Design review of a minibinder against Endonuclease I

The binder covered a stretch of Endonuclease I with both polar and greasy surfaces: a loop rich in lysines and hydroxyl groups, a helix with leucines among charged residues, and a neighbouring loop containing proline and valine. All structures and binding changes described here were computed, and none was observed in an experiment.

Target sequence: MARPTFKRNTSVGRFRSGLEDKVSAQLEAKGVPFRYEELYIPYVVPASDHKYTPDFVLGNGIIVETKGIFDVDDRKKHLLIKEQYPELDIRIVFSSSRSKLYKGSKTSYAEWCEKNNIQFADKLIPVEWLKEKPKALPGVLKEKGSKK

Starting binder, a helical chain of 93 residues: SEEEDKEAARAHAREALRMIREGRRWLRENGVEGLLRDAERELREIRARQRRARAEEGETADVLGTFADDLEHLALKLYVVVEREKRELRRRQ

Predicted structure:
Amino acid sequence: MARPTFKRNTSVGRFRSGLEDKVSAQLEAKGVPFRYEELYIPYVVPASDHKYTPDFVLGNGIIVETKGIFDVDDRKKHLLIKEQYPELDIRIVFSSSRSKLYKGSKTSYAEWCEKNNIQFADKLIPVEWLKEKPKALPGVLKEKGSKK
Amino acid sequence: SEEEDKEAARAHAREALRMIREGRRWLRENGVEGLLRDAERELREIRARQRRARAEEGETADVLGTFADDLEHLALKLYVVVEREKRELRRRQ
Repeated sequence: MARPTFKRNTSVGRFRSGLEDKVSAQLEAKGVPFRYEELYIPYVVPASDHKYTPDFVLGNGIIVETKGIFDVDDRKKHLLIKEQYPELDIRIVFSSSRSKLYKGSKTSYAEWCEKNNIQFADKLIPVEWLKEKPKALPGVLKEKGSKK
Repeated sequence: SEEEDKEAARAHAREALRMIREGRRWLRENGVEGLLRDAERELREIRARQRRARAEEGETADVLGTFADDLEHLALKLYVVVEREKRELRRRQ
């Protein structure tokens, strides 16, 4: 038999993960403006240029990345971007910041973020972040899908 | 005595300066990239030992895990410095 007409509700399938679905629902329910995967930050790794597309850019200028797994390549990327663009306010929302860096590690994602002066939270964006006063977005952010 | 404490402090300061001078000489010969290479090699070795120790259970695995995490922290800091130096060299072209 043919399947029913394929339909998606407004939340399901729009985002890449269940955590992103939850965060987007939080922002929509509170009426907080945001842009999802619409902007990118160019940065340099030796021999080539790379793009980082943040999950969310909030209307007040806070950039939020959501992470279930936060591996060494993720950590290198964040350190490189932080070194090249210290003016960007990038924060991380984890599924669980108590998770360890790898099997057998004694260091949690939270502890790693603290050591590297990266703000973080679990599950949802803290209300305090949503209430922070707007700041101008640095000019390094570029429109995704543009051909320049 | 107070004089003995002051001489011990001076001895510690002299040793620290010697270590700093030796480290600077090594860096001139090998660079920060050399430090990163060494740290990465040691990290691989310690993690291999850690994995074996975890399979056998016990406190050795915990100690090795702590050392591996500290070494990775150092390696990531070195990585950022190395990449900044490479970027700065390209800019001077």

Each step changed the running best, initially this starting design. Changes always refer to binder positions.

The first step changed valine 80 to tyrosine and glutamate 83 to tryptophan. The valine had rested against target Leu79 and Glu83, the glutamate against target Pro46 and Leu80. With both changes, binding would probably be severely compromised. The model could not place the variant reliably, perhaps because two large rings crowded the helical contact.

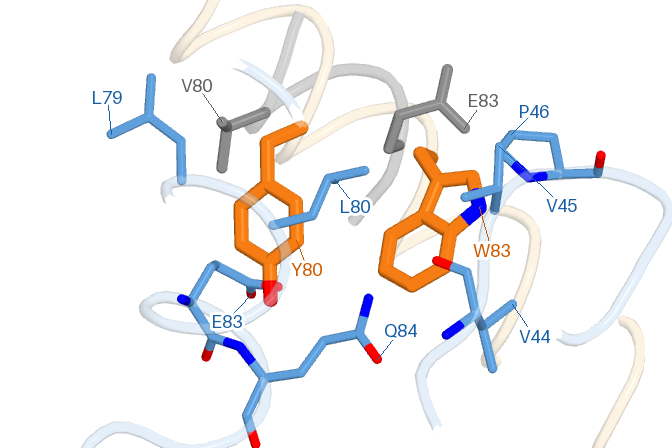
Valine 80 to tyrosine and glutamate 83 to tryptophan near target Pro46, Leu79, Leu80 and Glu83, with old side chains gray, new ones orange and target residues blue. Here and below, any dashes link polar atoms that lie close in one sampled model; some don't hold up in repeat predictions, and the text doesn't count them.

Next came aspartate 69 to glutamate and glutamate 83 to alanine. The aspartate had hydrogen-bonded to target Tyr102, Ser105 and Thr107 and to the backbone of Lys106 and Thr107. Compared with the running best, the pair produced much looser predicted binding. No dependable pose emerged. A longer acid may have overshot the loop's donors, while alanine offered target Pro46 and Leu80 less surface.

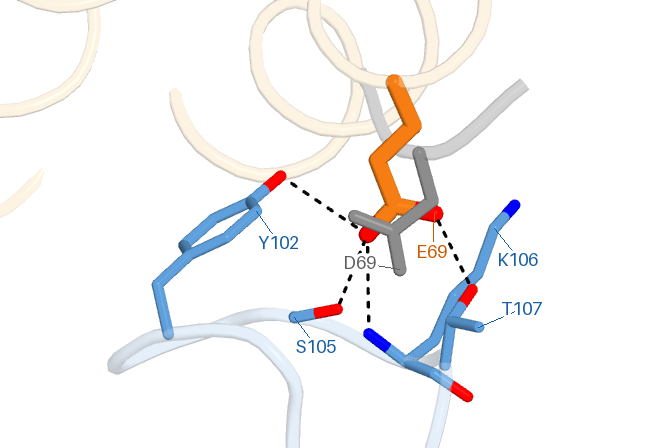
Aspartate 69 to glutamate beside target Tyr102, Ser105, Lys106 and Thr107.

Arginine 54 to glutamine was paired with arginine 84 to isoleucine. The former arginine had touched target Lys103 despite their like charges, and the latter had lain against target Glu83. Predicted binding went down, and the pose became uncertain. Losing a positive charge near that glutamate may have outweighed any relief of repulsion.

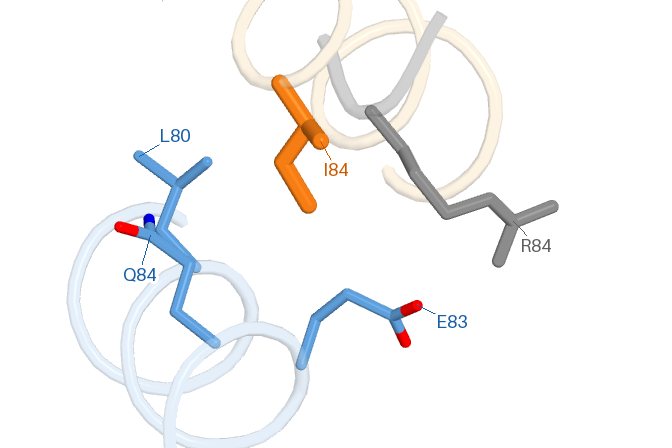
Arginine 84 to isoleucine near target Leu80, Glu83 and Gln84.

Alanine 9 to serine altered a first-helix position with no steady target contact. Binding would probably be about the same. The serine also stayed clear of the target, and although binder Arg84 gained a salt bridge to target Glu83, the change was not kept.

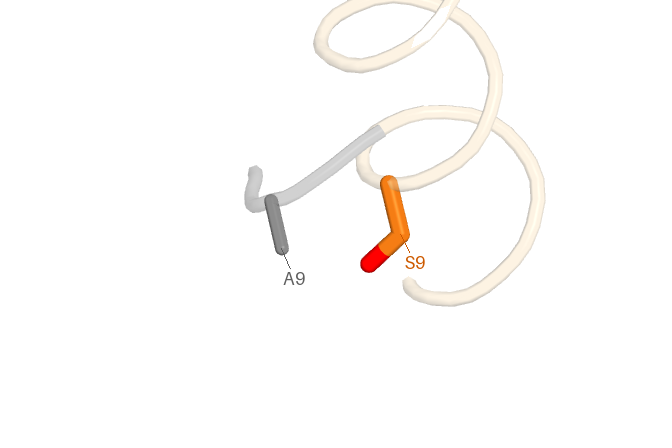
Alanine 9 to serine, with no target residue close enough to draw.

Aspartate 69 to serine, at the loop's hydrogen-bond network, came with arginine 87 to lysine. That arginine had touched target Val44 and Gln84 and formed a salt bridge with target Glu83. The pair gave looser modelled binding and no trustworthy placement. Both replacements were shorter and may have fallen short of their partners.

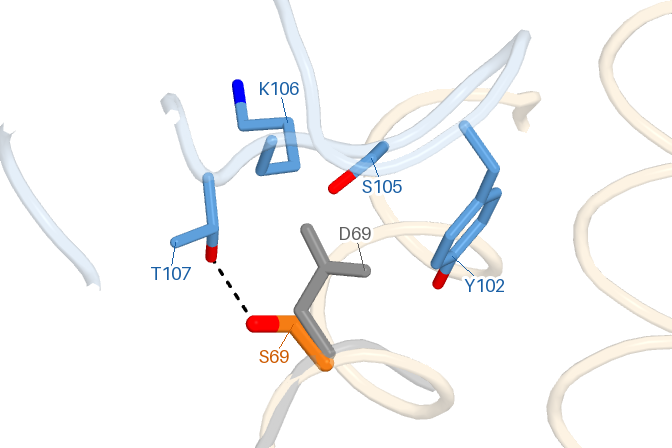
Aspartate 69 to serine beside target Tyr102, Ser105, Lys106 and Thr107.

Aspartate 69 to tyrosine and glutamate 83 to tyrosine put rings at the loop network and at the contact with target Pro46 and Leu80. Predicted binding dropped sharply, leaving the pose unresolved. A ring seemed unlikely to fit where a small carboxylate had gathered hydrogen bonds, though either change could have contributed.

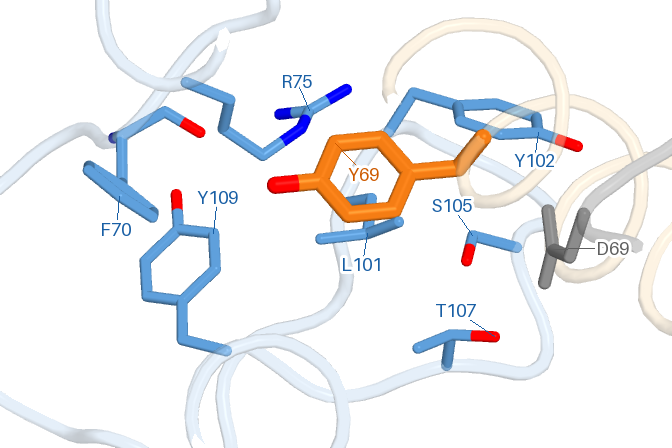
Aspartate 69 to tyrosine, laid onto the earlier pose near target Arg75, Tyr102, Ser105 and Thr107.

Another step combined aspartate 69 to leucine, again at the loop, with leucine 76 to methionine. Binder Leu76 had nestled against target Lys76 and Leu79. Binding would probably be compromised, and the model settled on no clear arrangement. Leucine resembles aspartate in shape but its side chain cannot accept hydrogen bonds, a plausible cause that could not be separated from the methionine's effect.

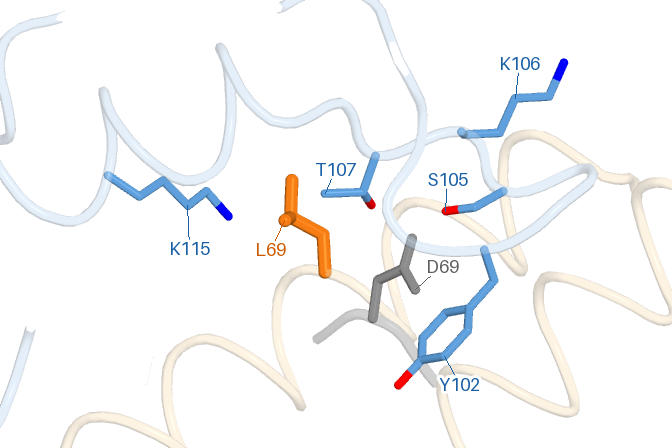
Aspartate 69 to leucine near target Tyr102, Ser105, Lys106 and Thr107.

Arginine 54 to aspartate, beside target Lys103, accompanied valine 80 to tryptophan, against target Leu79 and Glu83. Relative to the running best, computed binding was far looser, with no reliable pose. An acid might have suited the lysine, so suspicion fell on tryptophan's bulk, although neither was tested alone.

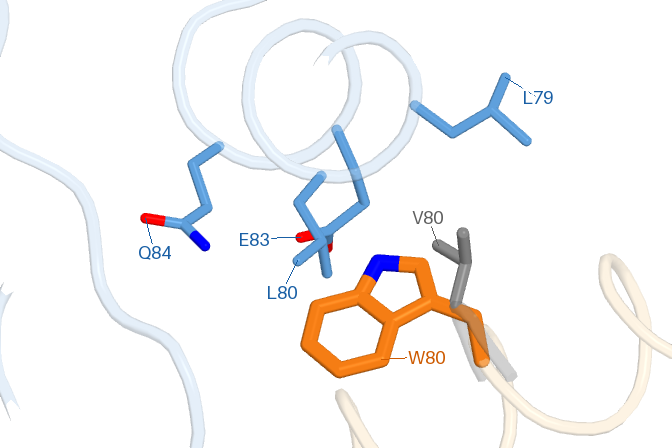
Valine 80 to tryptophan, laid onto the earlier pose near target Leu79, Leu80, Glu83 and Gln84.

Glutamine 50 to glutamate altered a residue that had hydrogen-bonded to target Tyr102 and the Gly104 backbone. Predicted binding went down and the placement became doubtful. Glutamate kept the shape but lacked the amide's hydrogen-bond donor, which this contact may have needed.

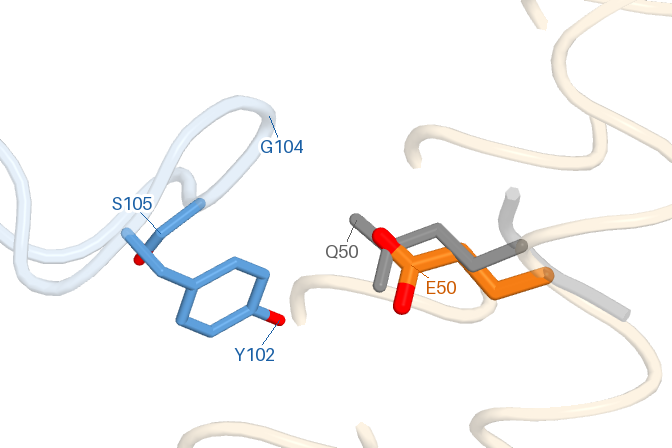
Glutamine 50 to glutamate beside target Tyr102, Gly104 and Ser105.

Aspartate 62 to tyrosine replaced the salt-bridge partner of target Lys106. With this change, binding would probably be weaker. The complex could not be modelled with confidence, perhaps because a large neutral ring was a poor substitute for a compact acid.

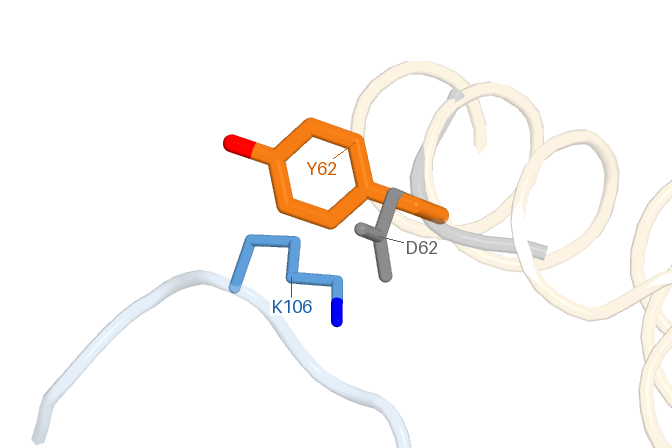
Aspartate 62 to tyrosine beside target Lys106.

Leucine 76 to glutamine and valine 80 to methionine changed two residues that had both touched target Leu79. Together they produced looser predicted binding and an ill-defined pose. Trading branched, nonpolar side chains for a polar one and a flexible one may have loosened the fit.

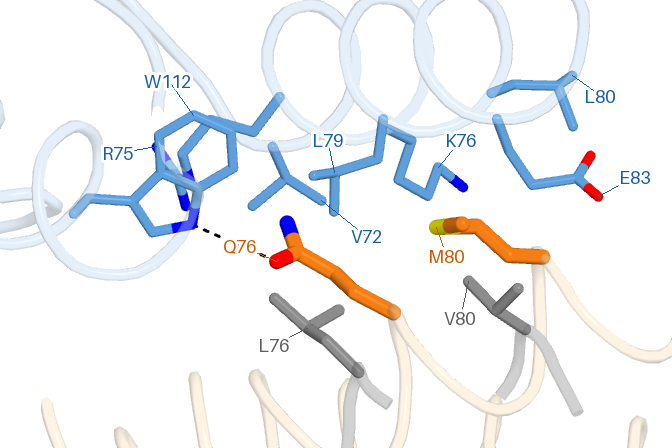
Leucine 76 to glutamine and valine 80 to methionine near target Lys76, Leu79, Leu80 and Glu83.

Aspartate 62 to glutamate lengthened the acid facing target Lys106. Expected binding fell, without a dependable pose. Taken with the tyrosine result, this suggested that the position needed aspartate's short reach, and that charge alone was not enough.

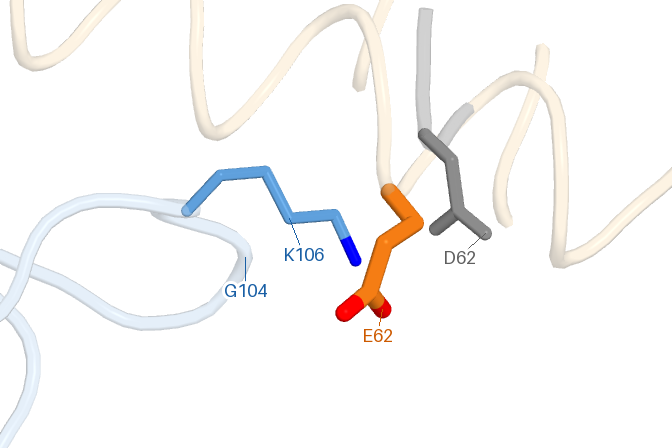
Aspartate 62 to glutamate, laid onto the earlier pose near target Gly104 and Lys106.

Tyrosine 79 to lysine replaced a ring that had lain across target Lys76 and Leu80. Binding would probably be badly compromised. The model found no convincing placement, plausibly because the change removed a broad packing surface and brought positive charge near the target's lysine.

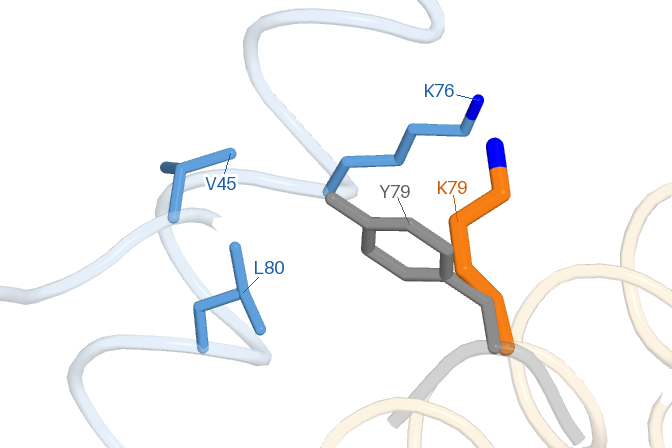
Tyrosine 79 to lysine, laid onto the earlier pose near target Val45, Lys76 and Leu80.

Leucine 76 to lysine put a charge at the contact with target Lys76 and Leu79. Against the running best, modelled binding was much looser and the pose was indeterminate. A nonpolar contact flanked by target Arg75 and Lys76 was probably a costly place for another positive group.

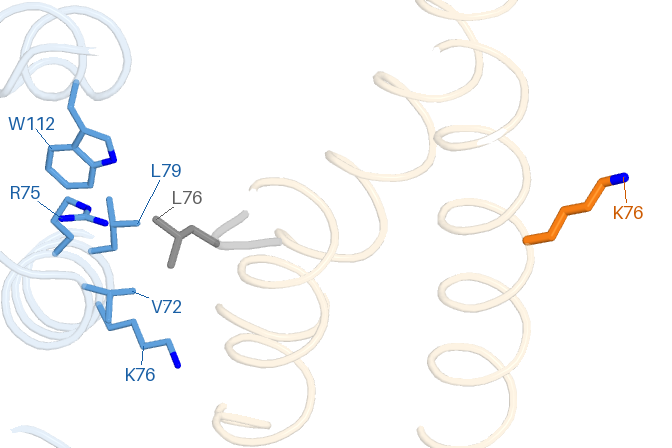
Leucine 76 to lysine, laid onto the earlier pose near target Val72, Arg75, Lys76, Leu79 and Trp112.

Glutamate 83 to glutamine neutralized the side chain resting on target Pro46 and Leu80. Predicted binding went up, and this variant became the running best. Glutamine kept both contacts, so the gain may have come from covering nonpolar surface without burying a charge. The earlier neutral replacements here had differed in size and come with second changes.

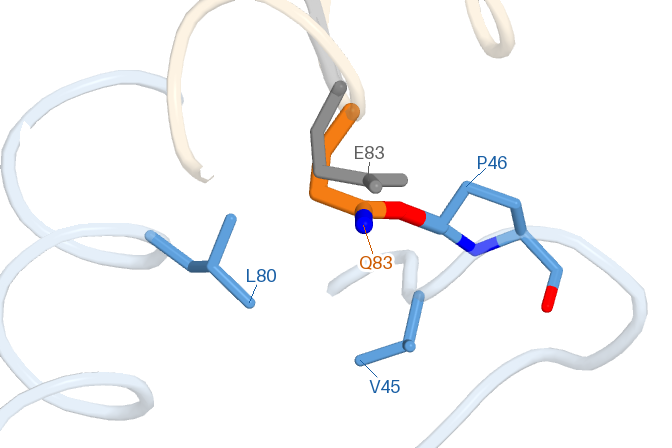
Glutamate 83 to glutamine beside target Val45, Pro46 and Leu80.

On that background, histidine 12 to tyrosine changed a residue with no lasting target contact. Binding would probably be essentially untouched. The tyrosine made no steady contact either, and despite a new hydrogen bond from binder Arg47 to target Tyr102, the histidine was retained.

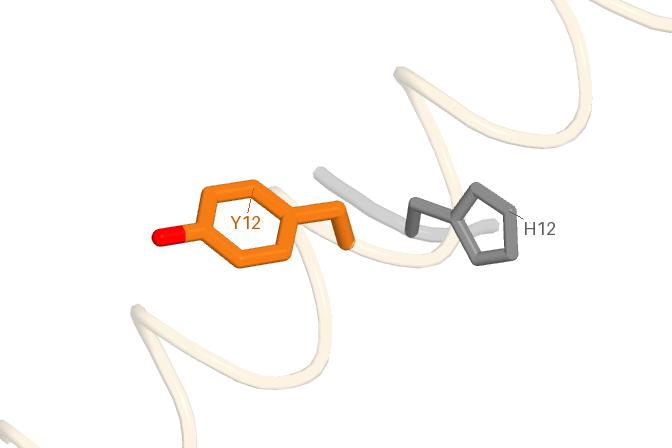
Histidine 12 to tyrosine, with no target residue near enough to show.

Alanine 8 to glycine removed a first-helix methyl group that had no regular contact with the target. It produced much tighter predicted binding and was carried forward. The glycine only grazed target Lys103, but binder Asp5 gained a salt bridge to that lysine and a contact with target Gly104, while binder His12 met target Tyr102. Binder Arg47 lost its packing against Tyr102, and binder Gln50 its bond to the Gly104 backbone. Removing the methyl may have let the first helix approach the loop.

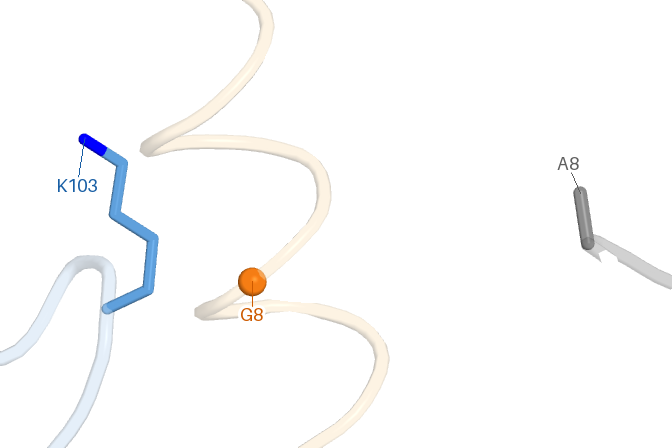
Alanine 8 to glycine near target Lys103.

Glutamate 72 to asparagine came with leucine 89 to isoleucine. The glutamate had formed a salt bridge with target Arg75, and the leucine had no steady partner. Computed binding rose, and both changes were kept. The asparagine settled against target Tyr102, the isoleucine brushed target Val44, and the backbone of binder Ala68 gained a hydrogen bond to Tyr102. A closer fit around that tyrosine may have repaid the lost salt bridge, but neither change could be credited alone.

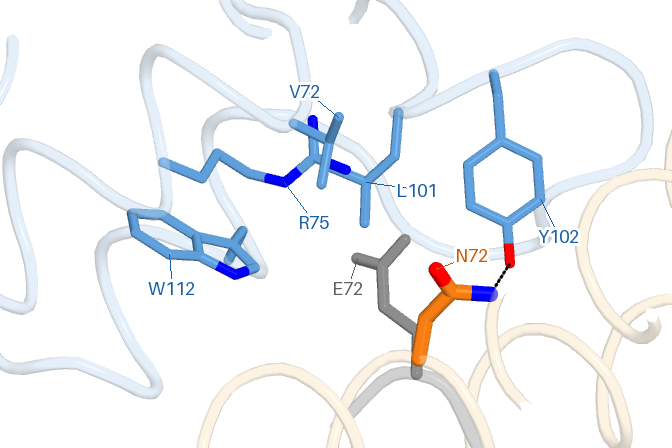
Glutamate 72 to asparagine near target Val72, Arg75, Tyr102 and Trp112.

This last variant, carrying Gly8, Asn72, Gln83 and Ile89, was the best overall, with a confidently modelled interface and predicted binding far stronger than at the start.

Final binder: SEEEDKEGARAHAREALRMIREGRRWLRENGVEGLLRDAERELREIRARQRRARAEEGETADVLGTFADDLNHLALKLYVVVQREKREIRRRQ

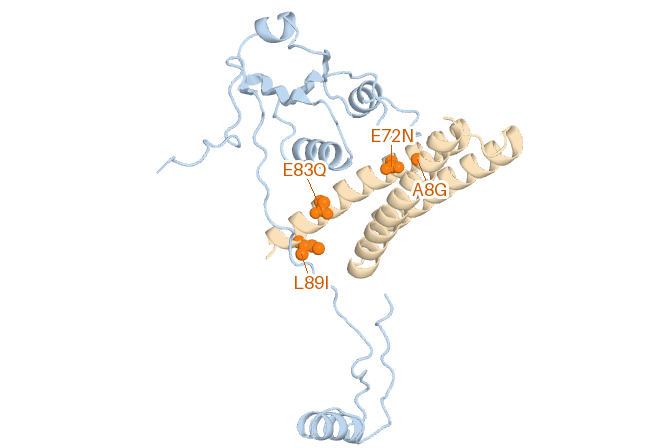
The final complex, with the target pale blue, the binder pale orange and side chains that differ from the start as orange spheres.

At the target's polar loop, the predictions favored short acids: binder Asp62 against Lys106, and binder Asp69 among Tyr102, Ser105 and Thr107. Every replacement at either position lowered predicted binding, although those at 69 always had a companion change. The best design also surrounded target Tyr102 with binder His12, Ala68 and Asn72, and had glycine at position 8, apparently making room for binder Asp5 to reach target Lys103.

Along the target's helix, the predictions favored binder Leu76, Tyr79 and Val80 covering target Lys76, Leu79 and Leu80, with a neutral amide at binder position 83. Binder Arg84 and Arg87 remained against target Glu83. The changes to avoid were lysine at binder positions 76 or 79, longer side chains at 62 and, on the weaker evidence of paired changes, large rings at 80 or 83 and any departure from aspartate at 69.